# Reshaping a minibinder against a RimI-like acetylase

A tryptophan sits on a helix of the target, with a phenylalanine beside it and two acidic residues close by. This patch belongs to a ribosomal protein S18 acetylase RimI-like enzyme from Hyphomicrobiales, and our binder is a 66-residue helical miniprotein. All structures and binding outcomes here are computed predictions, not measurements.

Target: MTANRFTFRRLDLQDMAQASRIHRAAFDNSLPWLKGLHTPQEDQWFYENCVFEQCEVWAAFSPDMAGIIAFKTGWIEQLYILPDFQGHGIGSALLRQAQTTFPHLQLWTFQRNIQAQQFYEKHGFIAIGKTDGSGNEEKEPDMLYEWRRAGS

Starting binder: SRIFSFLISLLRRYSRREGGDAAVVSRAVAAVGAEYSEAEGRLSLARMDEIYEEYLEEFRQQQQQQ

Computed backbone of the complex, before any changes:
């Protein structure tokens, strides 16, 4: 059976440790030249103390956590899918949760992350600015994307 | 997130300097993250350092009153 069955739910604080592991696995796969900057304990601290406190966090399960999104008014802060679960519509379903919740969303992504750029553009996001990366600790050029619900 | 690496750098820097009150440092760094979020990302790194020091002092004073 290769059926692509996923369940989706809003996460609680106890889920943040696993959410941080999803983040690390997906990030290091997509952006291997930036890996090694943080320990698993630092990732977990960030999710427990910043991401959860500031955002709604949702995840996809099959049956284990396979992908996450964190968003708040006006912003998508995190969107990560485990490599083995990419290309199955999980990212689109998670993104839809944010897009049904808020009529306007922005996000940052790195300019070298072509896969993320293509994904967001497919879902109606438009690039509205680029940076040289001097404003982030990675010193990696990033770009700002924006989406607005039609008629808003 | 754009702020993640910066917040971790604060944890690392001030844990070395402050000599072991990890709870106070953790609270102060999380408060900087909340301020950045409230400002919708419009705070400079220099301003965030200043905010951190203000929260650190405040939380140390609160701890001493226990």
């Amino acid at each position: 059976m290769t059926a692509n069955r996923f369940t989706f739910r809003r996460l609680d604080l106890q889920d943040m440790a696993q959410a941080s592991r999803i983040h690390r696995a997906a990030f290091d796969n997509s952006l291997p030249w930036l890996k090694g900057l943080h320990t698993p304990q630092e990732d977990q601290w960030f999710y427990e103390n910043c991401v959860f406190e500031q955002c709604e966090v949702w995840a996809a399960f099959s049956p284990d956590m396979a992908g996450i999104i964190a968003f708040k008014t006006g912003w998508i802060e995190q969107l990560y899918i485990l490599p083995d679960f990419q290309g199955h519509g999980i990212g689109s379903a998670l993104l839809r949760q944010a897009q049904t919740t808020f009529p306007h969303l922005q996000l940052w992504t790195f300019q070298r992350n072509i896969q993320a750029q293509q994904f967001y553009e497919k879902h109606g996001f438009i690039a509205i600015g680029k940076t040289d990366g001097s404003g982030n600790e990675e010193k990696e050029p990033d770009m700002l994307y924006e989406w607005r619900r039609a008629g808003s | 997130s754009r702020i993640f690496s910066f917040l971790i750098s604060l944890l690392r820097r001030y844990s070395r300097r402050e000599g072991g009150d990890a709870a106070v440092v953790s609270r102060a760094v999380a408060a900087v993250g909340a301020e950045y979020s409230e400002a919708e990302g419009r705070l400079s790194l220099a301003r965030m350092d200043e905010i951190y020091e203000e929260y650190l002092e405040e939380f140390r004073q609160q701890q001493q009153q226990q």

The tryptophan is the target's Trp45, initially surrounded by binder Leu11, Ser26, Val29 and Ala30. The binder's first helix also lies across the target's His38, Glu42 and Phe46, while its second reaches Gln54 and Lys72. Every replacement is in the binder, and each variant builds on the best design so far.

## Phe4→Tyr and Tyr52→Met

These replacements render the binder more potent in predicted binding. In the first helix, Tyr4 keeps phenylalanine's packing against the target's His38, Asp43 and Phe46, trades His23 for Glu42, and adds hydrogen bonds to Asp43 and its backbone. Position 52, in the third helix, has no steady target contact, so the new hydroxyl is the likelier cause. Both replacements are carried forward.

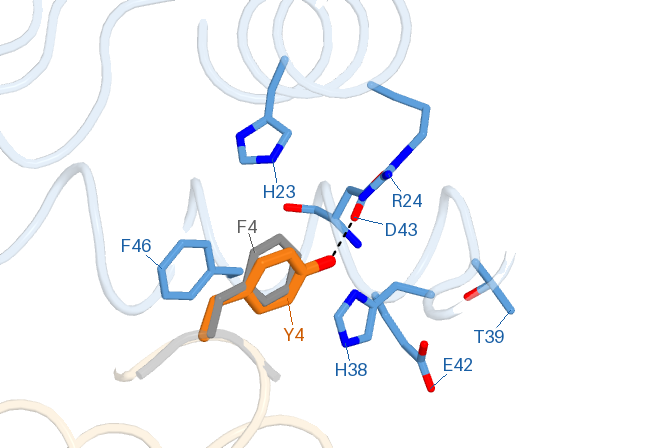
Phe4→Tyr, with the old side chain gray, the new one orange, and target residues including His38, Asp43 and Phe46 blue. These views use one predicted model apiece and draw its polar contacts as dashes; the description keeps to bonds found in a majority of the models.

## Arg2→Glu and Ser26→Gly

This variant is predicted to associate less readily than the best design so far and is dropped. It has no reliable pose, so we reason from the old contacts. Arg2 lies against the target's Trp108 and pairs with Asp142, which glutamate could repel, while glycine lacks the hydroxyl that Ser26 can offer Trp45.

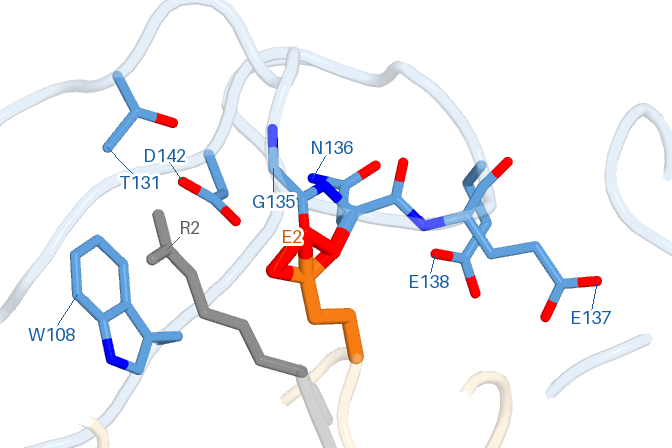
Arg2→Glu with the target's Trp108 and Asp142.

## Leu7→Tyr and Gly33→Ser

The computed affinity comes out far behind, and neither replacement is kept. Leu7 rests on the target's Cys50, and Gly33 grazes Gln54. Larger side chains may crowd both spots, though the variant's placement is too uncertain to tell.

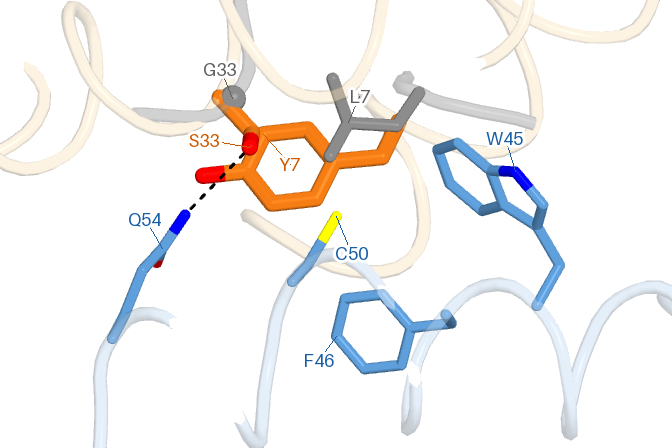
Leu7→Tyr and Gly33→Ser with the target's Trp45, Phe46, Cys50 and Gln54.

## Ser5→Gly, Ser37→Asp and Glu40→Asp

If the binder takes on these three, its engagement is expected to improve. Asp37 turns serine's hydrogen bond with the target's Lys72 into a salt bridge. In the following loop, Asp40 hydrogen-bonds to target Trp75, where the longer glutamate has no steady partner. Gly5 gives up a hydrogen bond to target Glu138, and binder Ser1 gains one to Glu77. The credit cannot be divided, and all three are carried forward.

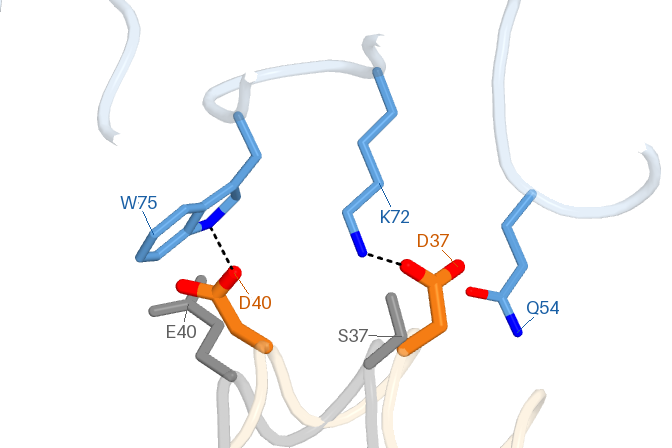
Ser37→Asp and Glu40→Asp with the target's Gln54, Lys72 and Trp75.

## Ser15→Asn and Leu56→Tyr

This pair makes predicted binding far stronger, and both are kept. The contacts do not explain it, since neither position steadily touches the target before or after. Binder Ser1 moves from target Glu77 to Phe46, while Ile3 and Leu7 loosen against the target's Phe46 and Cys50. An effect on the binder's own fold is possible.

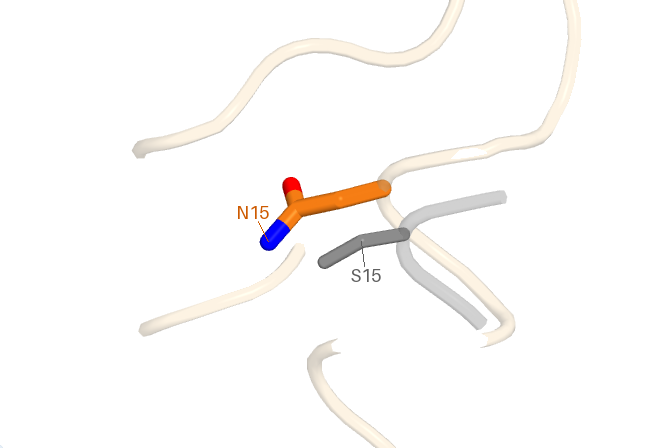
Ser15→Asn, with no target residue near enough to draw.

## Leu11→Met and Tyr14→Trp

The modelled variant associates far less readily and is set aside. Met11 meets the target's Trp45 as leucine does, binder Ile8 gains contact with that ring, and position 14 stays off the interface. Nothing in these contacts accounts for the drop.

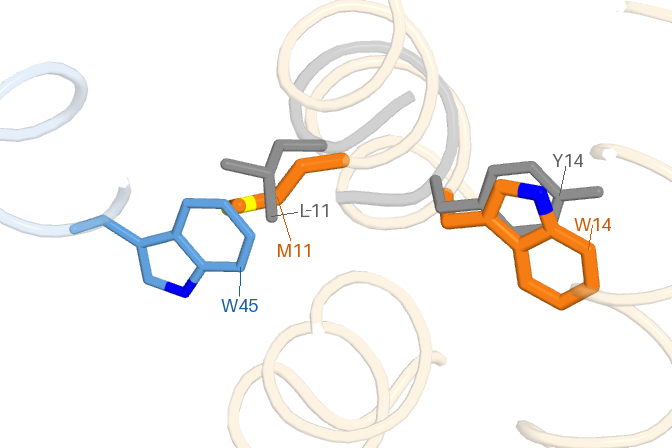
Leu11→Met and Tyr14→Trp with the target's Trp45.

## Leu7→His, Val29→Met and Ala30→Leu

Set against the best design so far, predicted affinity falls far behind, with no dependable pose. Val29 packs against the target's Trp45, which Leu7 and Ala30 also brush. A polar ring and two longer side chains may spoil that close, nonpolar fit.

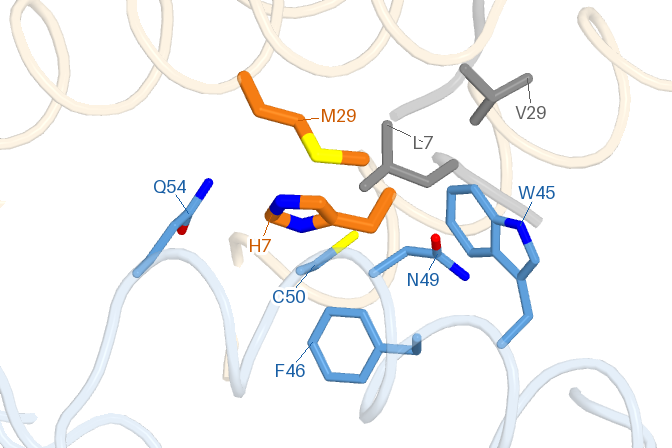
Leu7→His and Val29→Met with the target's Trp45, Phe46, Asn49 and Cys50.

## Leu7→Val and Arg12→Asn

With these replacements, engagement is expected to be severely impaired, and the binder cannot be placed reliably. Arg12 forms a salt bridge with the target's Glu42 and a hydrogen bond to its Leu37 backbone. Asparagine lacks the charge and probably the reach, while valine, a poorer helix former than leucine, may add to the cost.

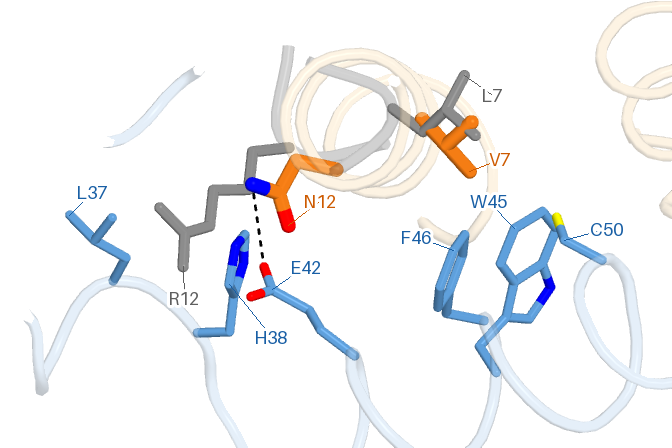
Leu7→Val and Arg12→Asn with the target's Leu37, Glu42, Trp45 and Phe46.

## Arg2→His and Leu7→Ile

These render the binder far less potent in modelled binding. His2 stays against the target's Trp108, but loses arginine's bond to the Gly135 backbone and meets Asp142 with a hydrogen bond in place of a salt bridge. Ile7 settles onto target Trp45, while binder Ser1 and Tyr4 lose packing against Phe46 and Glu42, respectively. Either replacement could be responsible.

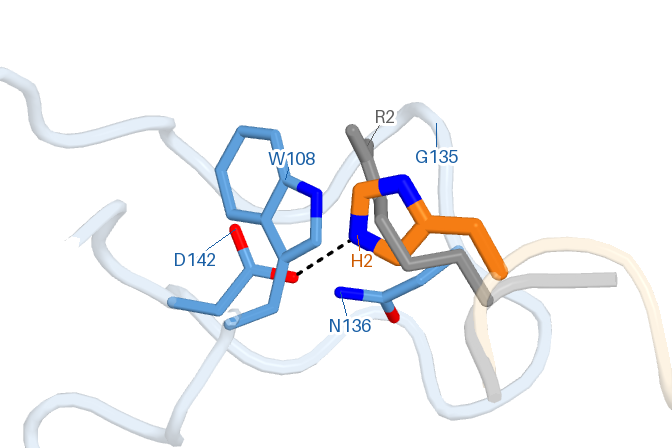
Arg2→His with the target's Trp108, Gly135 and Asp142.

## Phe6→Leu, Ile8→Leu and Leu11→His

This variant is predicted to associate far less readily, and its pose is unresolved. Phe6 has no steady target contact, but Ile8 lies against the target's His38 and Glu42, and Leu11 against Trp45. Altered branching at 8 or added polarity at 11 could disrupt this helix face.

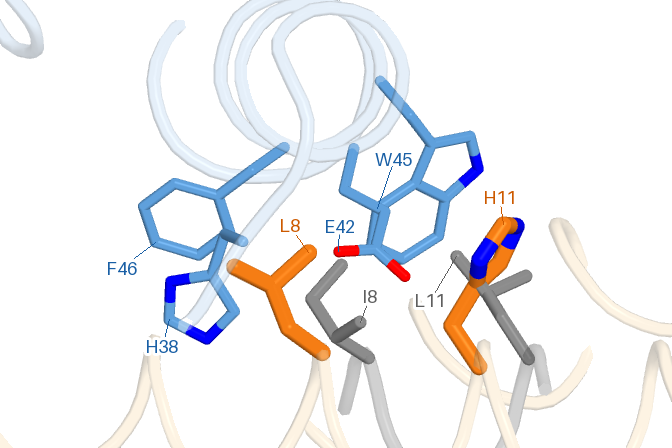
Ile8→Leu and Leu11→His with the target's His38, Glu42 and Trp45.

## Arg2→Gln, Tyr4→Asp and Gly33→Val

Computed affinity trails by a wide margin, without a trustworthy pose. Asp4 removes a well-packed ring and would bring negative charge toward the target's Glu42 and Asp43. Gln2 cannot form arginine's salt bridge, and Val33 may obstruct the backbone hydrogen bond to target Gln54.

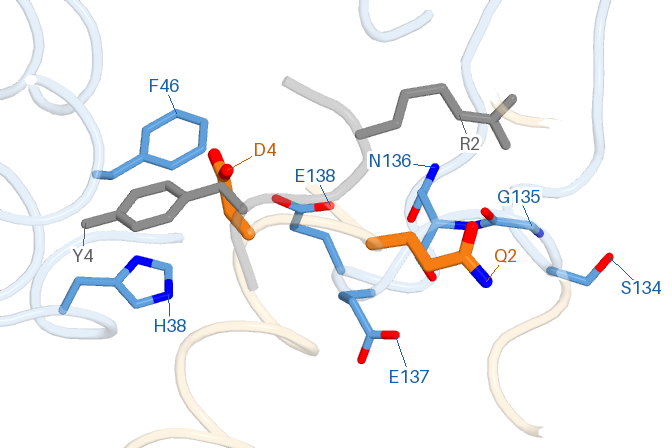
Arg2→Gln and Tyr4→Asp, overlaid on the earlier design's pose, with the target's His38, Phe46 and Ser134 through Glu138.

## Val29→Asn and Ala30→Leu

If the binder adopts this pair, its predicted engagement suffers greatly. No convincing pose emerges, but asparagine would put a polar amide where valine covers the target's Trp45, and leucine may be too bulky beside Trp45 and Asn49.

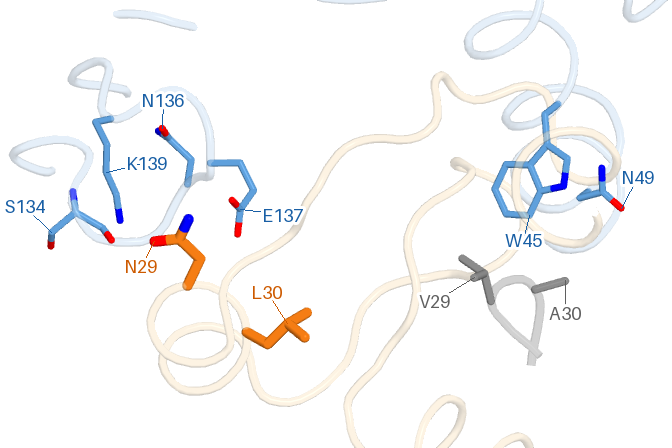
Val29→Asn and Ala30→Leu, overlaid on the earlier design's pose, with target residues including Trp45 and Asn49.

## Val29→Ala and Ala30→Thr

These replacements leave predicted binding far weaker and the pose uncertain. Alanine offers the target's Trp45 less surface than valine, while threonine adds a branched, polar group next door. Lost packing or a less stable second helix could explain the result.

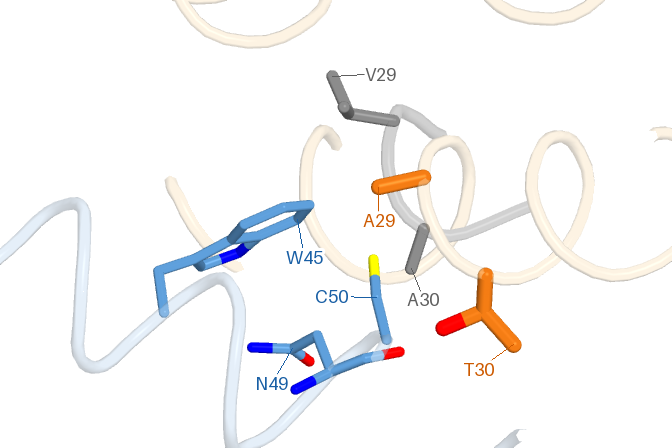
Val29→Ala and Ala30→Thr, overlaid on the earlier design's pose, with the target's Trp45, Asn49 and Cys50.

## Gly5→Glu and Asp37→Gly

The variant is expected to associate far less readily. Glu5 gains packing against the target's His38, Glu137 and Glu138, but brings its negative charge close to that of Glu138. Gly37 forfeits the salt bridge to target Lys72, and binder Asp40 lets go of Trp75. Repulsion and a more flexible helix plausibly outweigh the added packing.

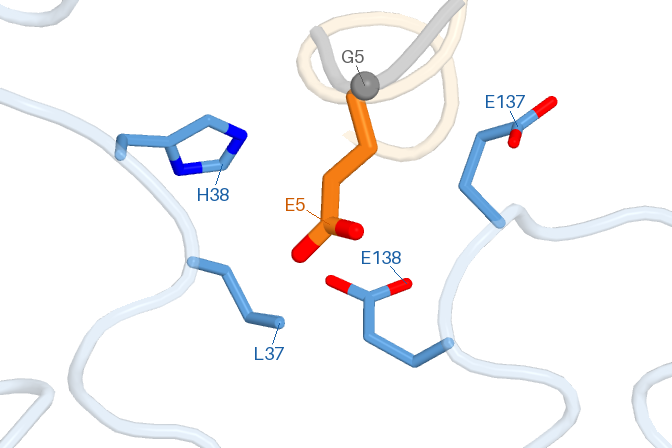
Gly5→Glu with the target's His38, Glu137 and Glu138.

## Leu7→Ile and Ala34→Arg

Predicted affinity comes out far behind, with no settled pose. Leu7 only skims the target's Trp45, Phe46 and Cys50, as Ala34 does Gln54. Light contact need not mean spare room, and either isoleucine's branching or arginine's bulk may fit poorly.

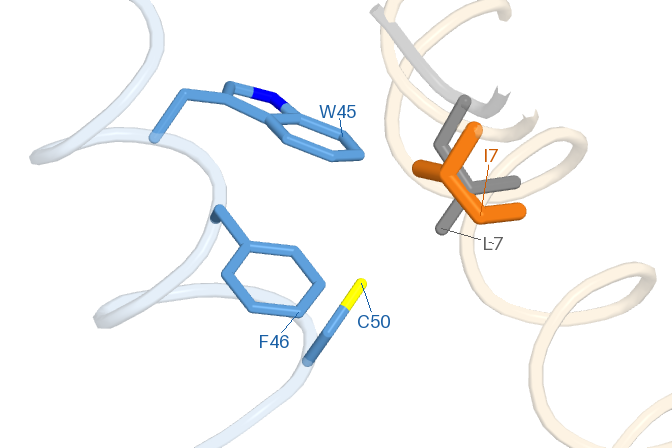
Leu7→Ile with the target's Trp45, Phe46 and Cys50.

## Val29→Ser and Gly33→Pro

With this pair, modelled engagement is badly impaired and the placement unreliable. Serine removes nonpolar surface facing the target's Trp45. Proline probably kinks the second helix just where its backbone bonds to target Gln54.

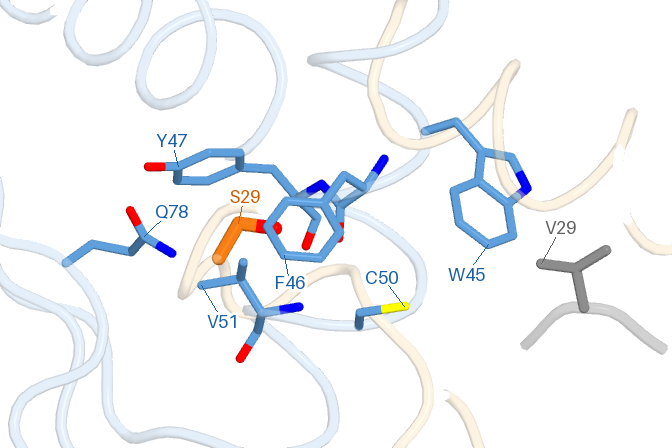
Val29→Ser, overlaid on the earlier design's pose, with the target's Trp45, Phe46 and Cys50.

## Gly5→Ser and Asp37→Ser

Restoring both serines renders the binder neither more nor less potent in predicted binding, so Gly5 and Asp37 stay. Ser5 hydrogen-bonds to the target's His38 and Glu138, Ser37 does so to Lys72, and binder Leu7 gains packing against Phe46. These may offset the lost salt bridge and the lost bond from Asp40 to target Trp75.

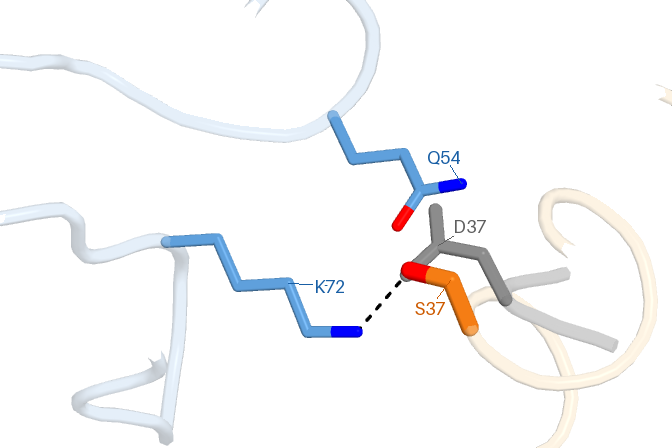
Asp37→Ser with the target's Gln54 and Lys72.

## Ile3→Val and Arg12→Thr

This variant is computed to associate far less readily. Thr12 scarcely reaches the target's Glu42, losing both the salt bridge and the bond to the Leu37 backbone. Val3 gives up only a glancing contact with target Phe46, and binder Asp40 again releases Trp75. Losing the arginine is the likeliest cause, although it is not tested alone.

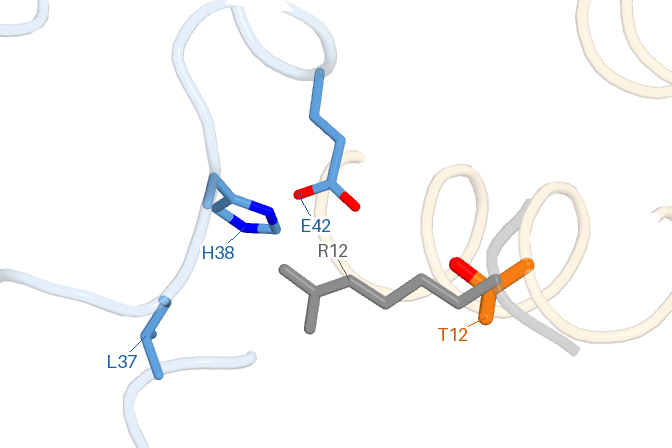
Arg12→Thr with the target's Leu37, His38 and Glu42.

## Arg2→Pro and Phe6→Leu

Predicted affinity comes out about even, and the pair is not adopted. Pro2 abandons the target's Trp108 and Asp142 and merely grazes Gly135, while position 6 stays off the interface. Binder Ser1 and Asp40 also lose contacts, but Ile3 gains packing against target Phe46, and Leu7 against Trp45 and Cys50, which may compensate. The Arg2 salt bridge thus looks dispensable, so its loss alone is a weak explanation for the earlier setbacks involving this position.

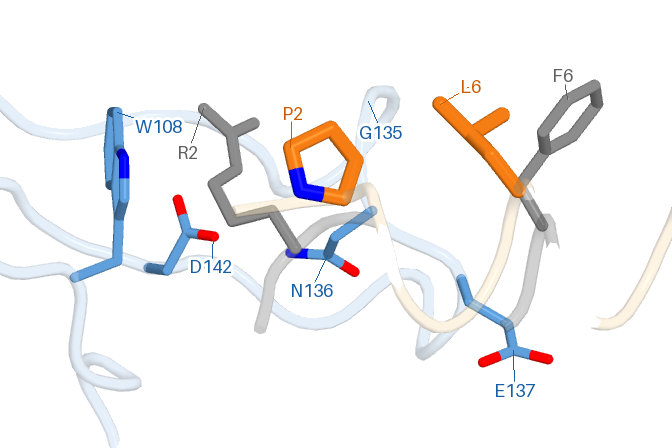
Arg2→Pro and Phe6→Leu with the target's Trp108, Gly135 and Asp142.

## The final design and what the target favors

The best design overall is the one completed by Ser15→Asn and Leu56→Tyr, which also carries Phe4→Tyr, Ser5→Gly, Ser37→Asp, Glu40→Asp and Tyr52→Met. It is predicted to bind far better than the start, through a confidently modelled interface.

Final binder: SRIYGFLISLLRRYNRREGGDAAVVSRAVAAVGAEYDEADGRLSLARMDEIMEEYYEEFRQQQQQQ

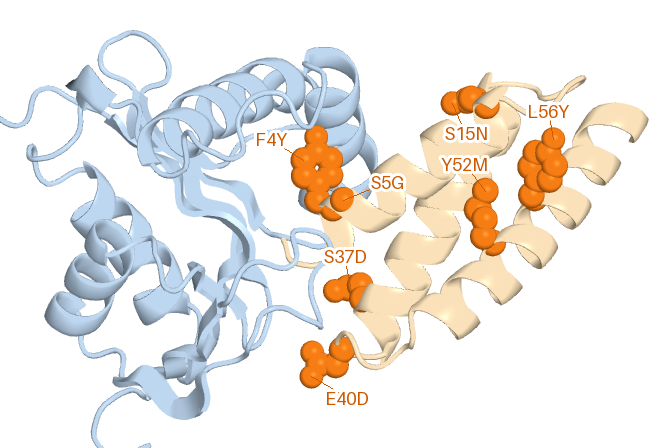
The whole final complex, with the target pale blue, the binder pale orange, and side chains that differ from the start as orange spheres.

Because replacements come in groups, preferences at single positions are inferences. The predictions favor tyrosine at binder position 4, packing against the target's His38 and Phe46 while bonding to Asp43, and a long, positive arginine at 12 to reach Glu42, with Ile8 packed between them. Around target Trp45 they favor the aliphatic Leu7, Leu11, Val29 and Ala30, plus a hydrogen bond from Ser26. Small residues at 33 and 34 suit the approach to target Gln54, and either aspartate or serine at 37 can partner Lys72. Asn15 and Tyr56 are favored together, for reasons the contacts leave open.

Position 2 has some latitude, but the predictions argue against acidic residues facing the target's Asp43, Glu138 or Asp142. They also disfavor shortening Arg12, putting proline in the second helix, and changing the size, branching or polarity of the side chains around the target's Trp45.